User: The target is a putative gamma-glutamylcyclotransferase from leotiomyceta.

Target sequence: MSVSSSSLSPPPPPPPPPPEDLQSKISPFVLKMRSAPPQTGLYFFYGTLMDPKILADILDLDHEPKLRPAKVVGYACKLWGQYPAMVDGPQDATVEGAVYNVQTVKDGEKLAAYETNHYQTKACLIEYMDSQEPVDDLGHTFMFVGDSRDLTEGTFNLQTWLERMGRQKNTKH

Starting nanobody: QLQLVESGGGLVQAGGSMRLSCAASRNDDIVYVGWHRQAPGKQRELVAKINGGLIKYADSVKGRFTISRDNTKNTVYLQMNSLKVEDTAVYYCAAIVLAEFRYYWGQGTQVTVSS

Structure prediction before any mutation:
Amino acid sequence: MSVSSSSLSPPPPPPPPPPEDLQSKISPFVLKMRSAPPQTGLYFFYGTLMDPKILADILDLDHEPKLRPAKVVGYACKLWGQYPAMVDGPQDATVEGAVYNVQTVKDGEKLAAYETNHYQTKACLIEYMDSQEPVDDLGHTFMFVGDSRDLTEGTFNLQTWLERMGRQKNTKH
Amino acid sequence: QLQLVESGGGLVQAGGSMRLSCAASRNDDIVYVGWHRQAPGKQRELVAKINGGLIKYADSVKGRFTISRDNTKNTVYLQMNSLKVEDTAVYYCAAIVLAEFRYYWGQGTQVTVSS
Repeated sequence: MSVSSSSLSPPPPPPPPPPEDLQSKISPFVLKMRSAPPQTGLYFFYGTLMDPKILADILDLDHEPKLRPAKVVGYACKLWGQYPAMVDGPQDATVEGAVYNVQTVKDGEKLAAYETNHYQTKACLIEYMDSQEPVDDLGHTFMFVGDSRDLTEGTFNLQTWLERMGRQKNTKH
Repeated sequence: QLQLVESGGGLVQAGGSMRLSCAASRNDDIVYVGWHRQAPGKQRELVAKINGGLIKYADSVKGRFTISRDNTKNTVYLQMNSLKVEDTAVYYCAAIVLAEFRYYWGQGTQVTVSS
């Protein structure tokens, strides 16, 4: 489980990840119905999951995963508190991020649980930025589906977010 | 199911021009169209693409090739000018229908540039 810290300026913070063993309090059937469907394959991250240490902790990996730099076209990124919120955008708008290949359904479930009800898994077209083949591929991303009135304009920066969270630069394994 | 049919290939002298066409069997929900090529013994490579509202070219063809799309004819074009022997390849049209989570490819058309 990750730990989050609030900044001084309070737009409503996104909800934290489930605080403890949520499965023990909610039946597996209810959790499955409340989560986005888990999928394997390529996932485009544009927020905190771009950090290999956070991703490793969420997926229970014993090593830092490698991600490929990428972008998606036709989307815009706004802010939900201190977190990025990707929504549909103009046809020539882009959002930069990184891609990881999710190997198992169980790992897809871990990602969906981390992202909560305010984000939903959607298909997307990935364009890689590292000059390696394939240059384009189909994948998935987490689109914001929460209350659009909570969104503000602004830019998410992962390094700034990591510093603001006051992390001991421990890895949240 | 979407079908893509390339045409317009053939033999052309170096320095010449040629236009390839890719006819799509329908026009709904295509988010991406592109041209790729594969020379003998080489990996297939992107030549030009339209992704949403953005066009991108491979460096080797930039300034010589132009991709365009005519939605009224369900057709994607590749105008190739100042052709070089190195442009010899089978050219493939590709399209992506995001709602189907699927890539579609044509069967290819040969372009041969003679010196």

Reply: Every structure and effect here comes from a model predicting and scoring the interface, not from measurement.

User: What do I96D, F101Y and R102W do to the nanobody?

Reply: This mutant scores far below the starting design. In the original CDR3, I96 rests against target L125 and L138, and F101 against target A123, L138, G139 and H140, while R102 only grazes L138. The mutant cannot be placed reliably. A charged aspartate between two leucines is a plausible cause, but the three mutations are not separated.

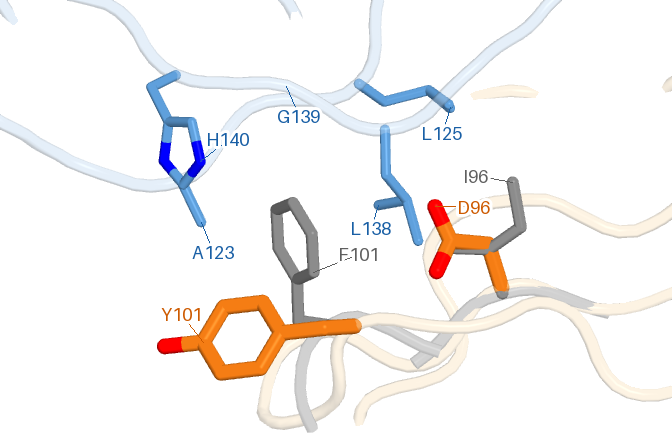
F101Y and I96D overlaid on the earlier pose near target L125, L138 and H140, with old side chains gray, new ones orange and target residues blue. In every panel, a dashed line is a polar contact in that particular model; only those that persist from model to model count as bonds in the text.

User: What about L98H alone?

Reply: It is predicted to be strongly deleterious. L98 in CDR3 lies against A123 and C124 on a target strand, and histidine leaves the binding mode uncertain. This small nonpolar patch probably suits leucine better than a polar ring.

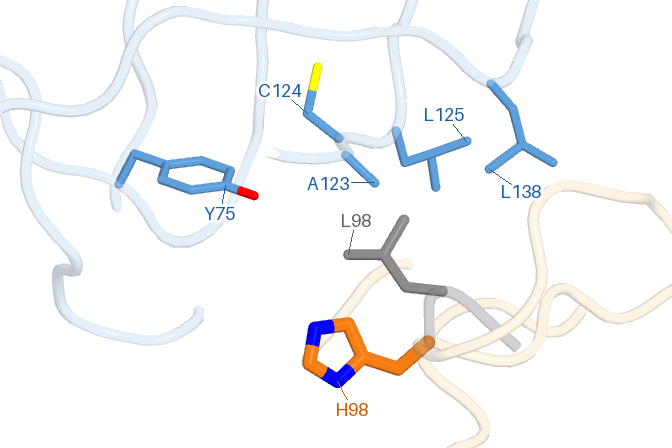
L98H overlaid on the earlier pose, beside target A123 and C124.

User: And G52R, F101G and Y103T together?

Reply: They are expected to hurt badly. Binder G52 only brushes target Q91, and binder Y103 brushes target D136 and L138, whereas F101 covers a broad patch. No dependable pose emerges. Removing the F101 ring is a likely contributor, though either other mutation could share the blame.

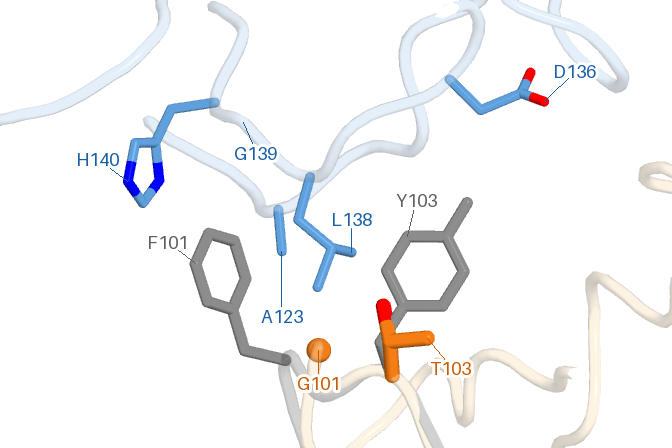
F101G and Y103T overlaid on the earlier pose, near target D136, L138 and H140.

User: How does N51M with G53Q fare?

Reply: It scores far below the start. In CDR2, N51 touches target V73, and G53 makes a backbone-to-backbone hydrogen bond with target Q91. With two longer side chains, the model cannot settle on a placement, perhaps because the loop no longer fits so closely.

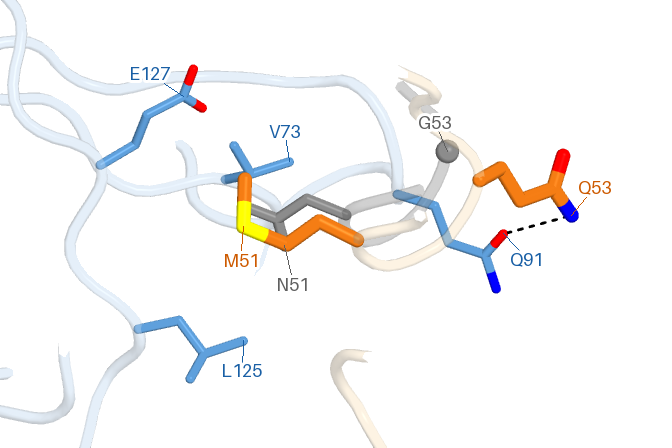
N51M and G53Q with target V73, Q91 and E127.

User: What happens with G53T and L98V?

Reply: The pair is predicted to be deleterious, so the start remains the incumbent. T53 touches target Q91 but lacks glycine's backbone hydrogen bond, while V98 still meets target A123 and C124. Either the missing bond or a looser fit by the shorter valine could be responsible.

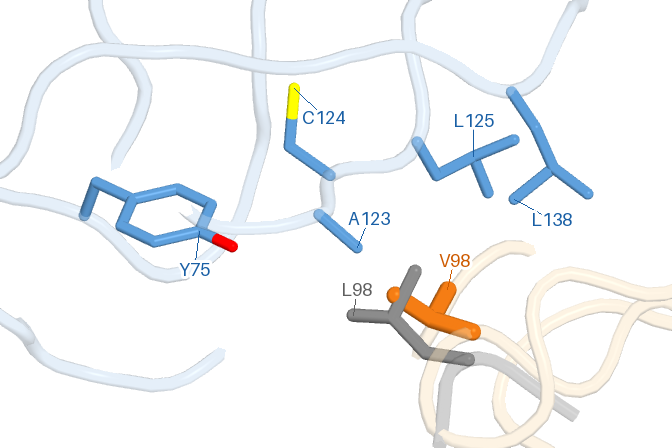
L98V beside target A123 and C124.

User: What about Y32R with K56Y?

Reply: This mutant scores above the start and becomes the incumbent. In CDR1, R32 keeps the tyrosine's contact with target L125 and adds a salt bridge to target D136. In CDR2, Y56 trades lysine's salt bridge with target E127 for contact with target V135. Binder N51 gains a hydrogen bond to E127, and G53 loses its bond to target Q91. Arginine's long stem and charged tip seem well matched to a leucine beside an aspartate, but the credit belongs to the pair.

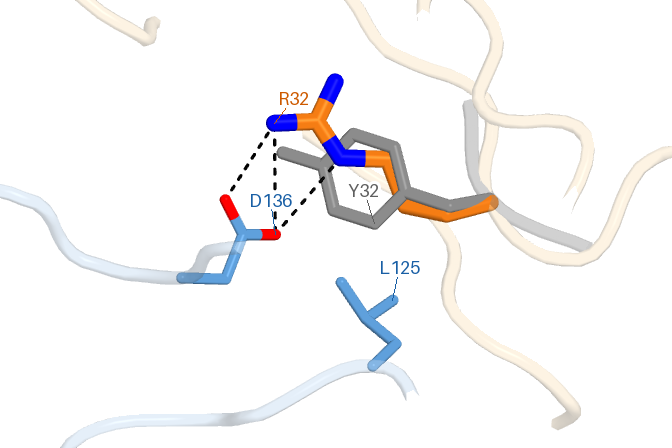
Y32R with target L125 and D136.

User: On that background, what do N51T and I96F do?

Reply: They are expected to hurt severely. The incumbent's N51 hydrogen-bonds to target E127, and its I96 sits against target L125 and L138; the mutant has no trustworthy pose. Threonine may be too short for that bond, or phenylalanine too bulky for the leucines.

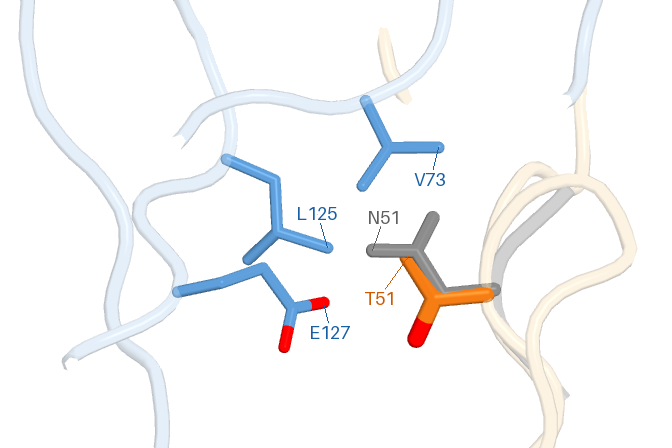
N51T overlaid on the earlier pose, near target V73, L125 and E127.

User: And N51F, G52Y and R102W?

Reply: The mutant scores far below the incumbent. F51 lies against target V73, L125 and E127 but cannot keep the hydrogen bond to E127. Y52 meets target V73 and Q91, and W102, like the arginine, hardly reaches target L138. Binder L54 loses target V73, while binder Y103 exchanges packing on L138 for a hydrogen bond to target D136. The new rings may crowd CDR2.

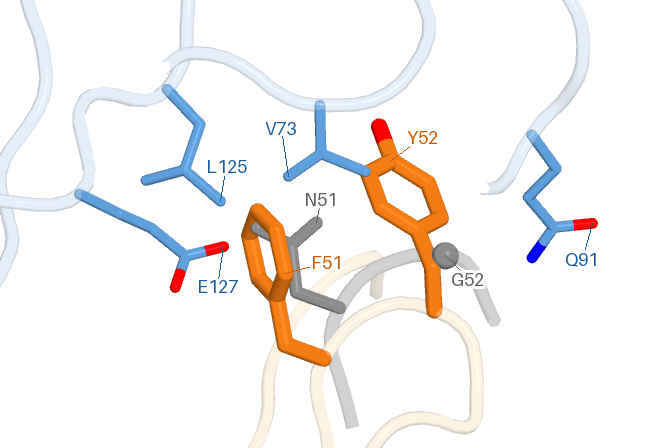
N51F and G52Y among target V73, Q91, L125 and E127.

User: How about K49H with G53S?

Reply: The combination is predicted to be deleterious. K49 in CDR2 forms salt bridges with target E127 and D136, whereas the shorter, mostly uncharged histidine holds no consistent contact. New hydrogen bonds, from S53 to target D92 and from binder Y103 to D136, apparently do not compensate.

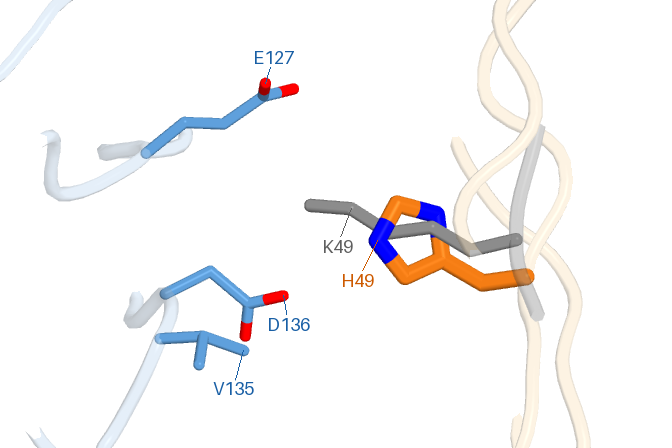
K49H near target E127, V135 and D136.

User: What does G52S do by itself?

Reply: It is expected to help, and it joins the incumbent. Where glycine only skims target Q91, serine settles against it and gains a hydrogen bond involving the backbone. A small polar residue seems able to engage this target loop without crowding it.

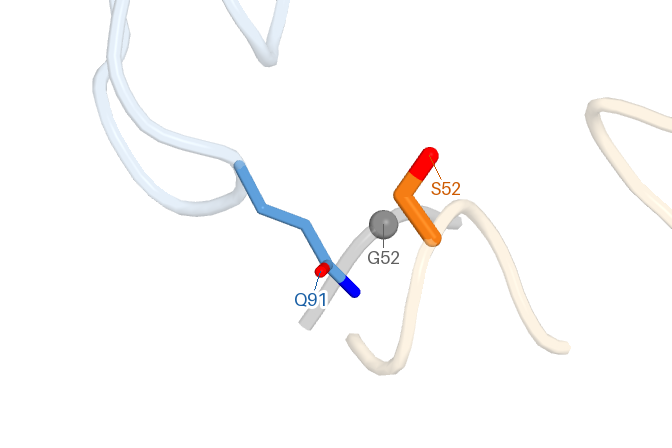
G52S beside target Q91.

User: And R102K with Y103T?

Reply: These are predicted to be neutral and are not carried forward. Either residue at binder position 102 only grazes target L138. T103 gives up tyrosine's hydrogen bond to target D137 and most of its contact with L138. The contacts do not explain why that loss is tolerated.

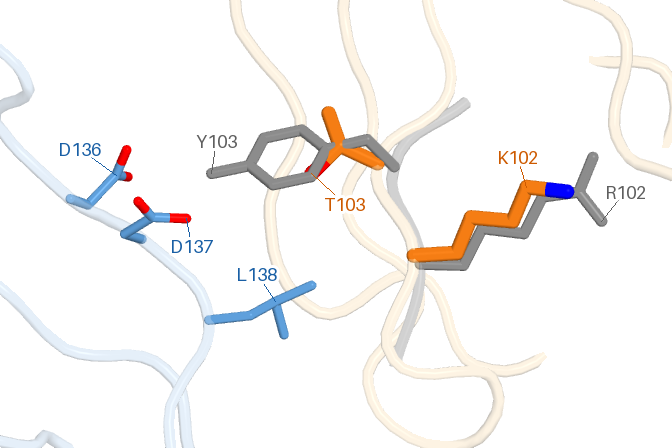
Y103T and R102K near target D136, D137 and L138.

User: What about N51Y and F101Y?

Reply: This mutant scores below the incumbent. Y101 keeps phenylalanine's contacts and adds hydrogen bonds to target H140 and the L138 backbone. Y51 spreads over target V73, L125 and E127, bonding to the V73 backbone instead of E127. Elsewhere, binder L54 loses V73, binder K49 loses its packing against target D136, and binder Y103 shifts its bond from target D137 to D136. Disturbing CDR2 may outweigh the added bonds, though neither mutation is isolated.

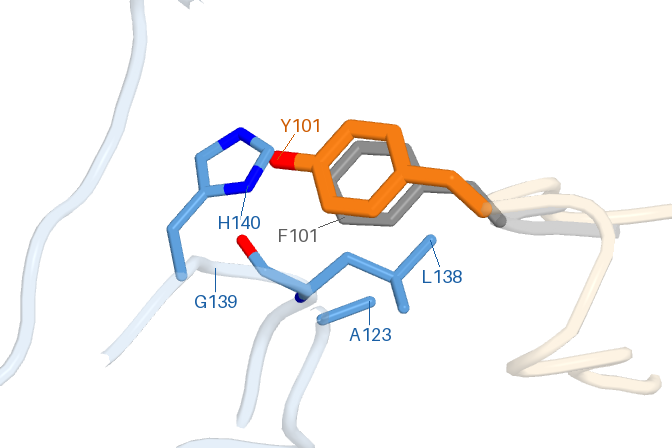
F101Y with target A123, L138, G139 and H140.

User: What comes of S52G, I96V and A99S?

Reply: Together they are predicted to be beneficial, and this mutant becomes the incumbent. V96 touches target L125 and L138, where I96 in the preceding incumbent reaches only L138. Binder position 99 makes no lasting contact either way. Restoring G52 gives up serine's bond to target Q91, but binder G53 regains its own backbone bond there, and N51 gains packing against target V73 and E127. Lost are the packing of binder K49 on target D136, that of Y56 on target V135, and the bond from Y103 to target D137. The smaller valine may let the loops seat better, but its share is unknown.

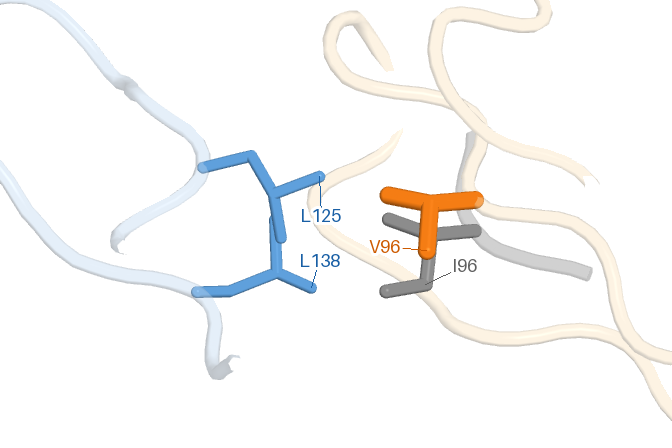
I96V beside target L125 and L138.

User: Does V31I change anything?

Reply: It scores about level with the incumbent, so V31 stays. Isoleucine turns a glancing CDR1 contact with target L125 into fuller packing. That may add little because binder R32 and V96 already cover this leucine.

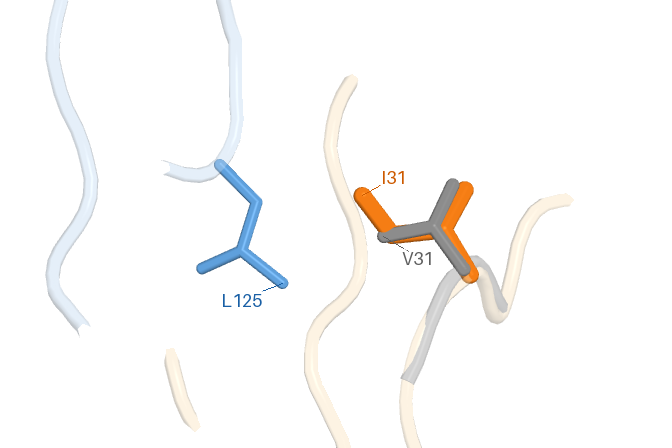
V31I beside target L125.

User: How do R102F and Y103R fare?

Reply: They are expected to hurt greatly. In this incumbent, Y103 hydrogen-bonds to both the side chain and backbone of target D136 and leans on target L138. R103 replaces all that with a salt bridge to D136, and binder framework residue L46 loses target V135. F102 remains at the fringe of L138. Charge pairing seems a poor substitute for the tyrosine's fit, although F102 may also contribute.

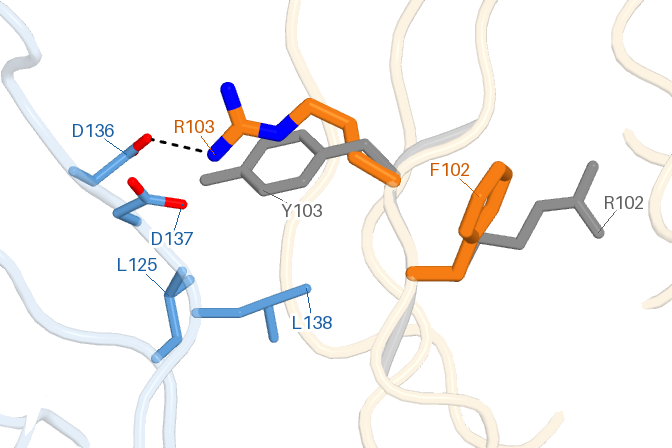
Y103R and R102F near target D136, D137 and L138.

User: And Y103S alone?

Reply: It scores below the incumbent. Serine keeps neither the bonds to target D136 nor the packing against target L138, presumably for lack of reach. The neutral mutant containing Y103T comes from a background where tyrosine bonds to target D137 instead, so this position's value may depend on how CDR3 sits.

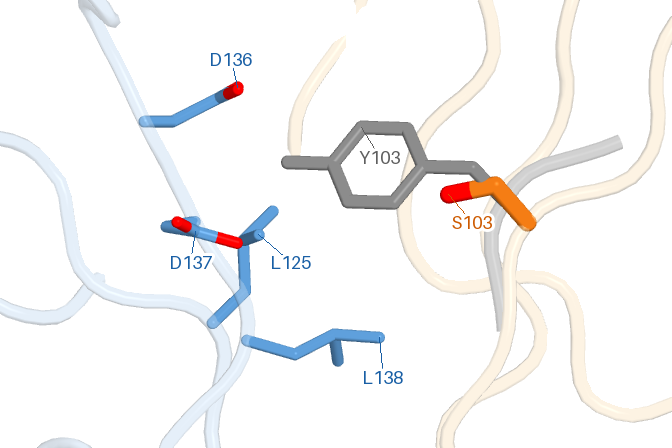
Y103S near target D136, D137 and L138.

User: What about K49D with Y103D?

Reply: The pair is predicted to be highly deleterious. K49 normally pairs with target E127 and D136, and Y103 also bonds to D136. With aspartate at both positions, no convincing complex is modelled, probably because the new negative charges repel this acidic surface.

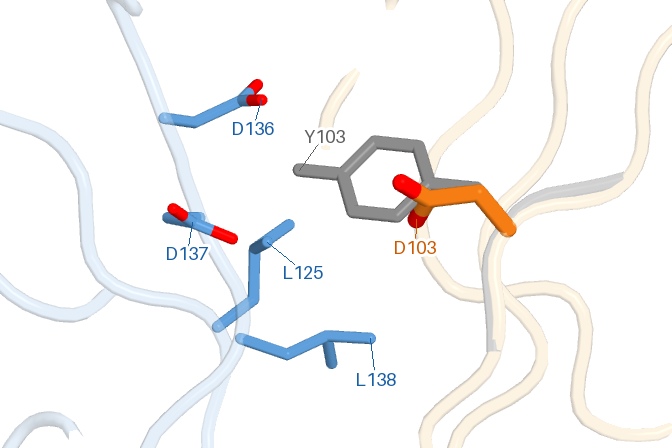
Y103D overlaid on the earlier pose, near target D136, D137 and L138.

User: And G52L, L54Q and Y103A?

Reply: That mutant scores far below the incumbent. L52 reaches target V73, and Q54 keeps leucine's contact with V73 but loses target D92. Binder G53 loses its backbone bond to target Q91. A103 has no bonds to target D136 and scarcely meets L138. The damage could come from CDR2, CDR3 or both.

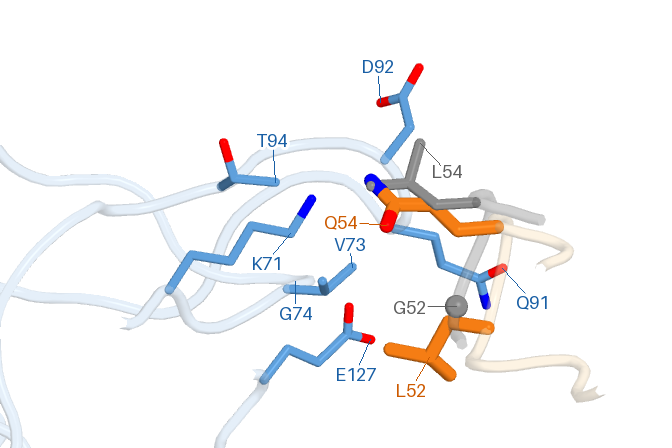
L54Q and G52L among target V73, Q91 and D92.

User: Which design ranks highest, and what does this target want from a binder?

Reply: The best design carries Y32R, K56Y, I96V and A99S. It scores far above the start, and its interface is predicted with confidence.

Its sequence is: QLQLVESGGGLVQAGGSMRLSCAASRNDDIVRVGWHRQAPGKQRELVAKINGGLIYYADSVKGRFTISRDNTKNTVYLQMNSLKVEDTAVYYCAAVVLSEFRYYWGQGTQVTVSS

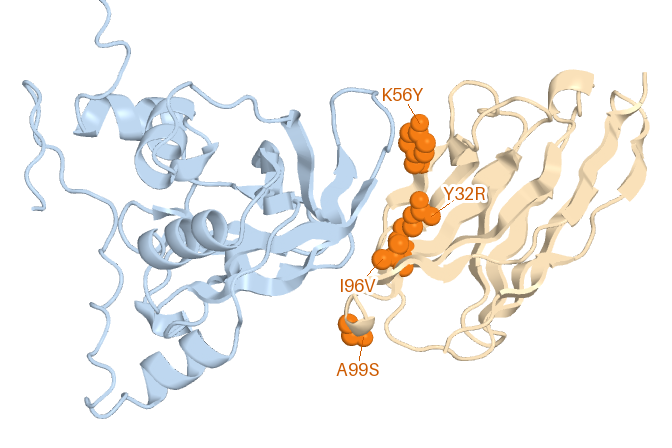
The whole final complex, with the target pale blue, the binder pale orange and side chains that differ from the start as orange spheres.

The predictions favor positive charges and hydrogen-bond donors facing the target's acidic strand residues. Binder K49 bridges target E127 and D136, with N51 bonding to the former and R32 and Y103 to the latter.

They also favor well-sized nonpolar side chains in CDR3: V96 against target L125 and L138, L98 against target A123 and C124, and F101 across target A123, L138, G139 and H140. In CDR2, they prefer glycine or serine at 52, glycine at 53 for the backbone bond to target Q91, and L54 against target V73 and D92. Framework L46 covers target V135, while binder positions 31, 56, 99 and 102 make little direct contact in the best design.

The predictions argue against acidic residues at binder positions 49, 96 and 103, histidine at 98, serine at 103, removal of the ring at 101, and bulky side chains at 51 to 53 or a ring at 96. Most of those warnings rest on combined mutations, with only L98H and Y103S isolated. Extra contacts are not expected to help when they displace the interactions that already fit.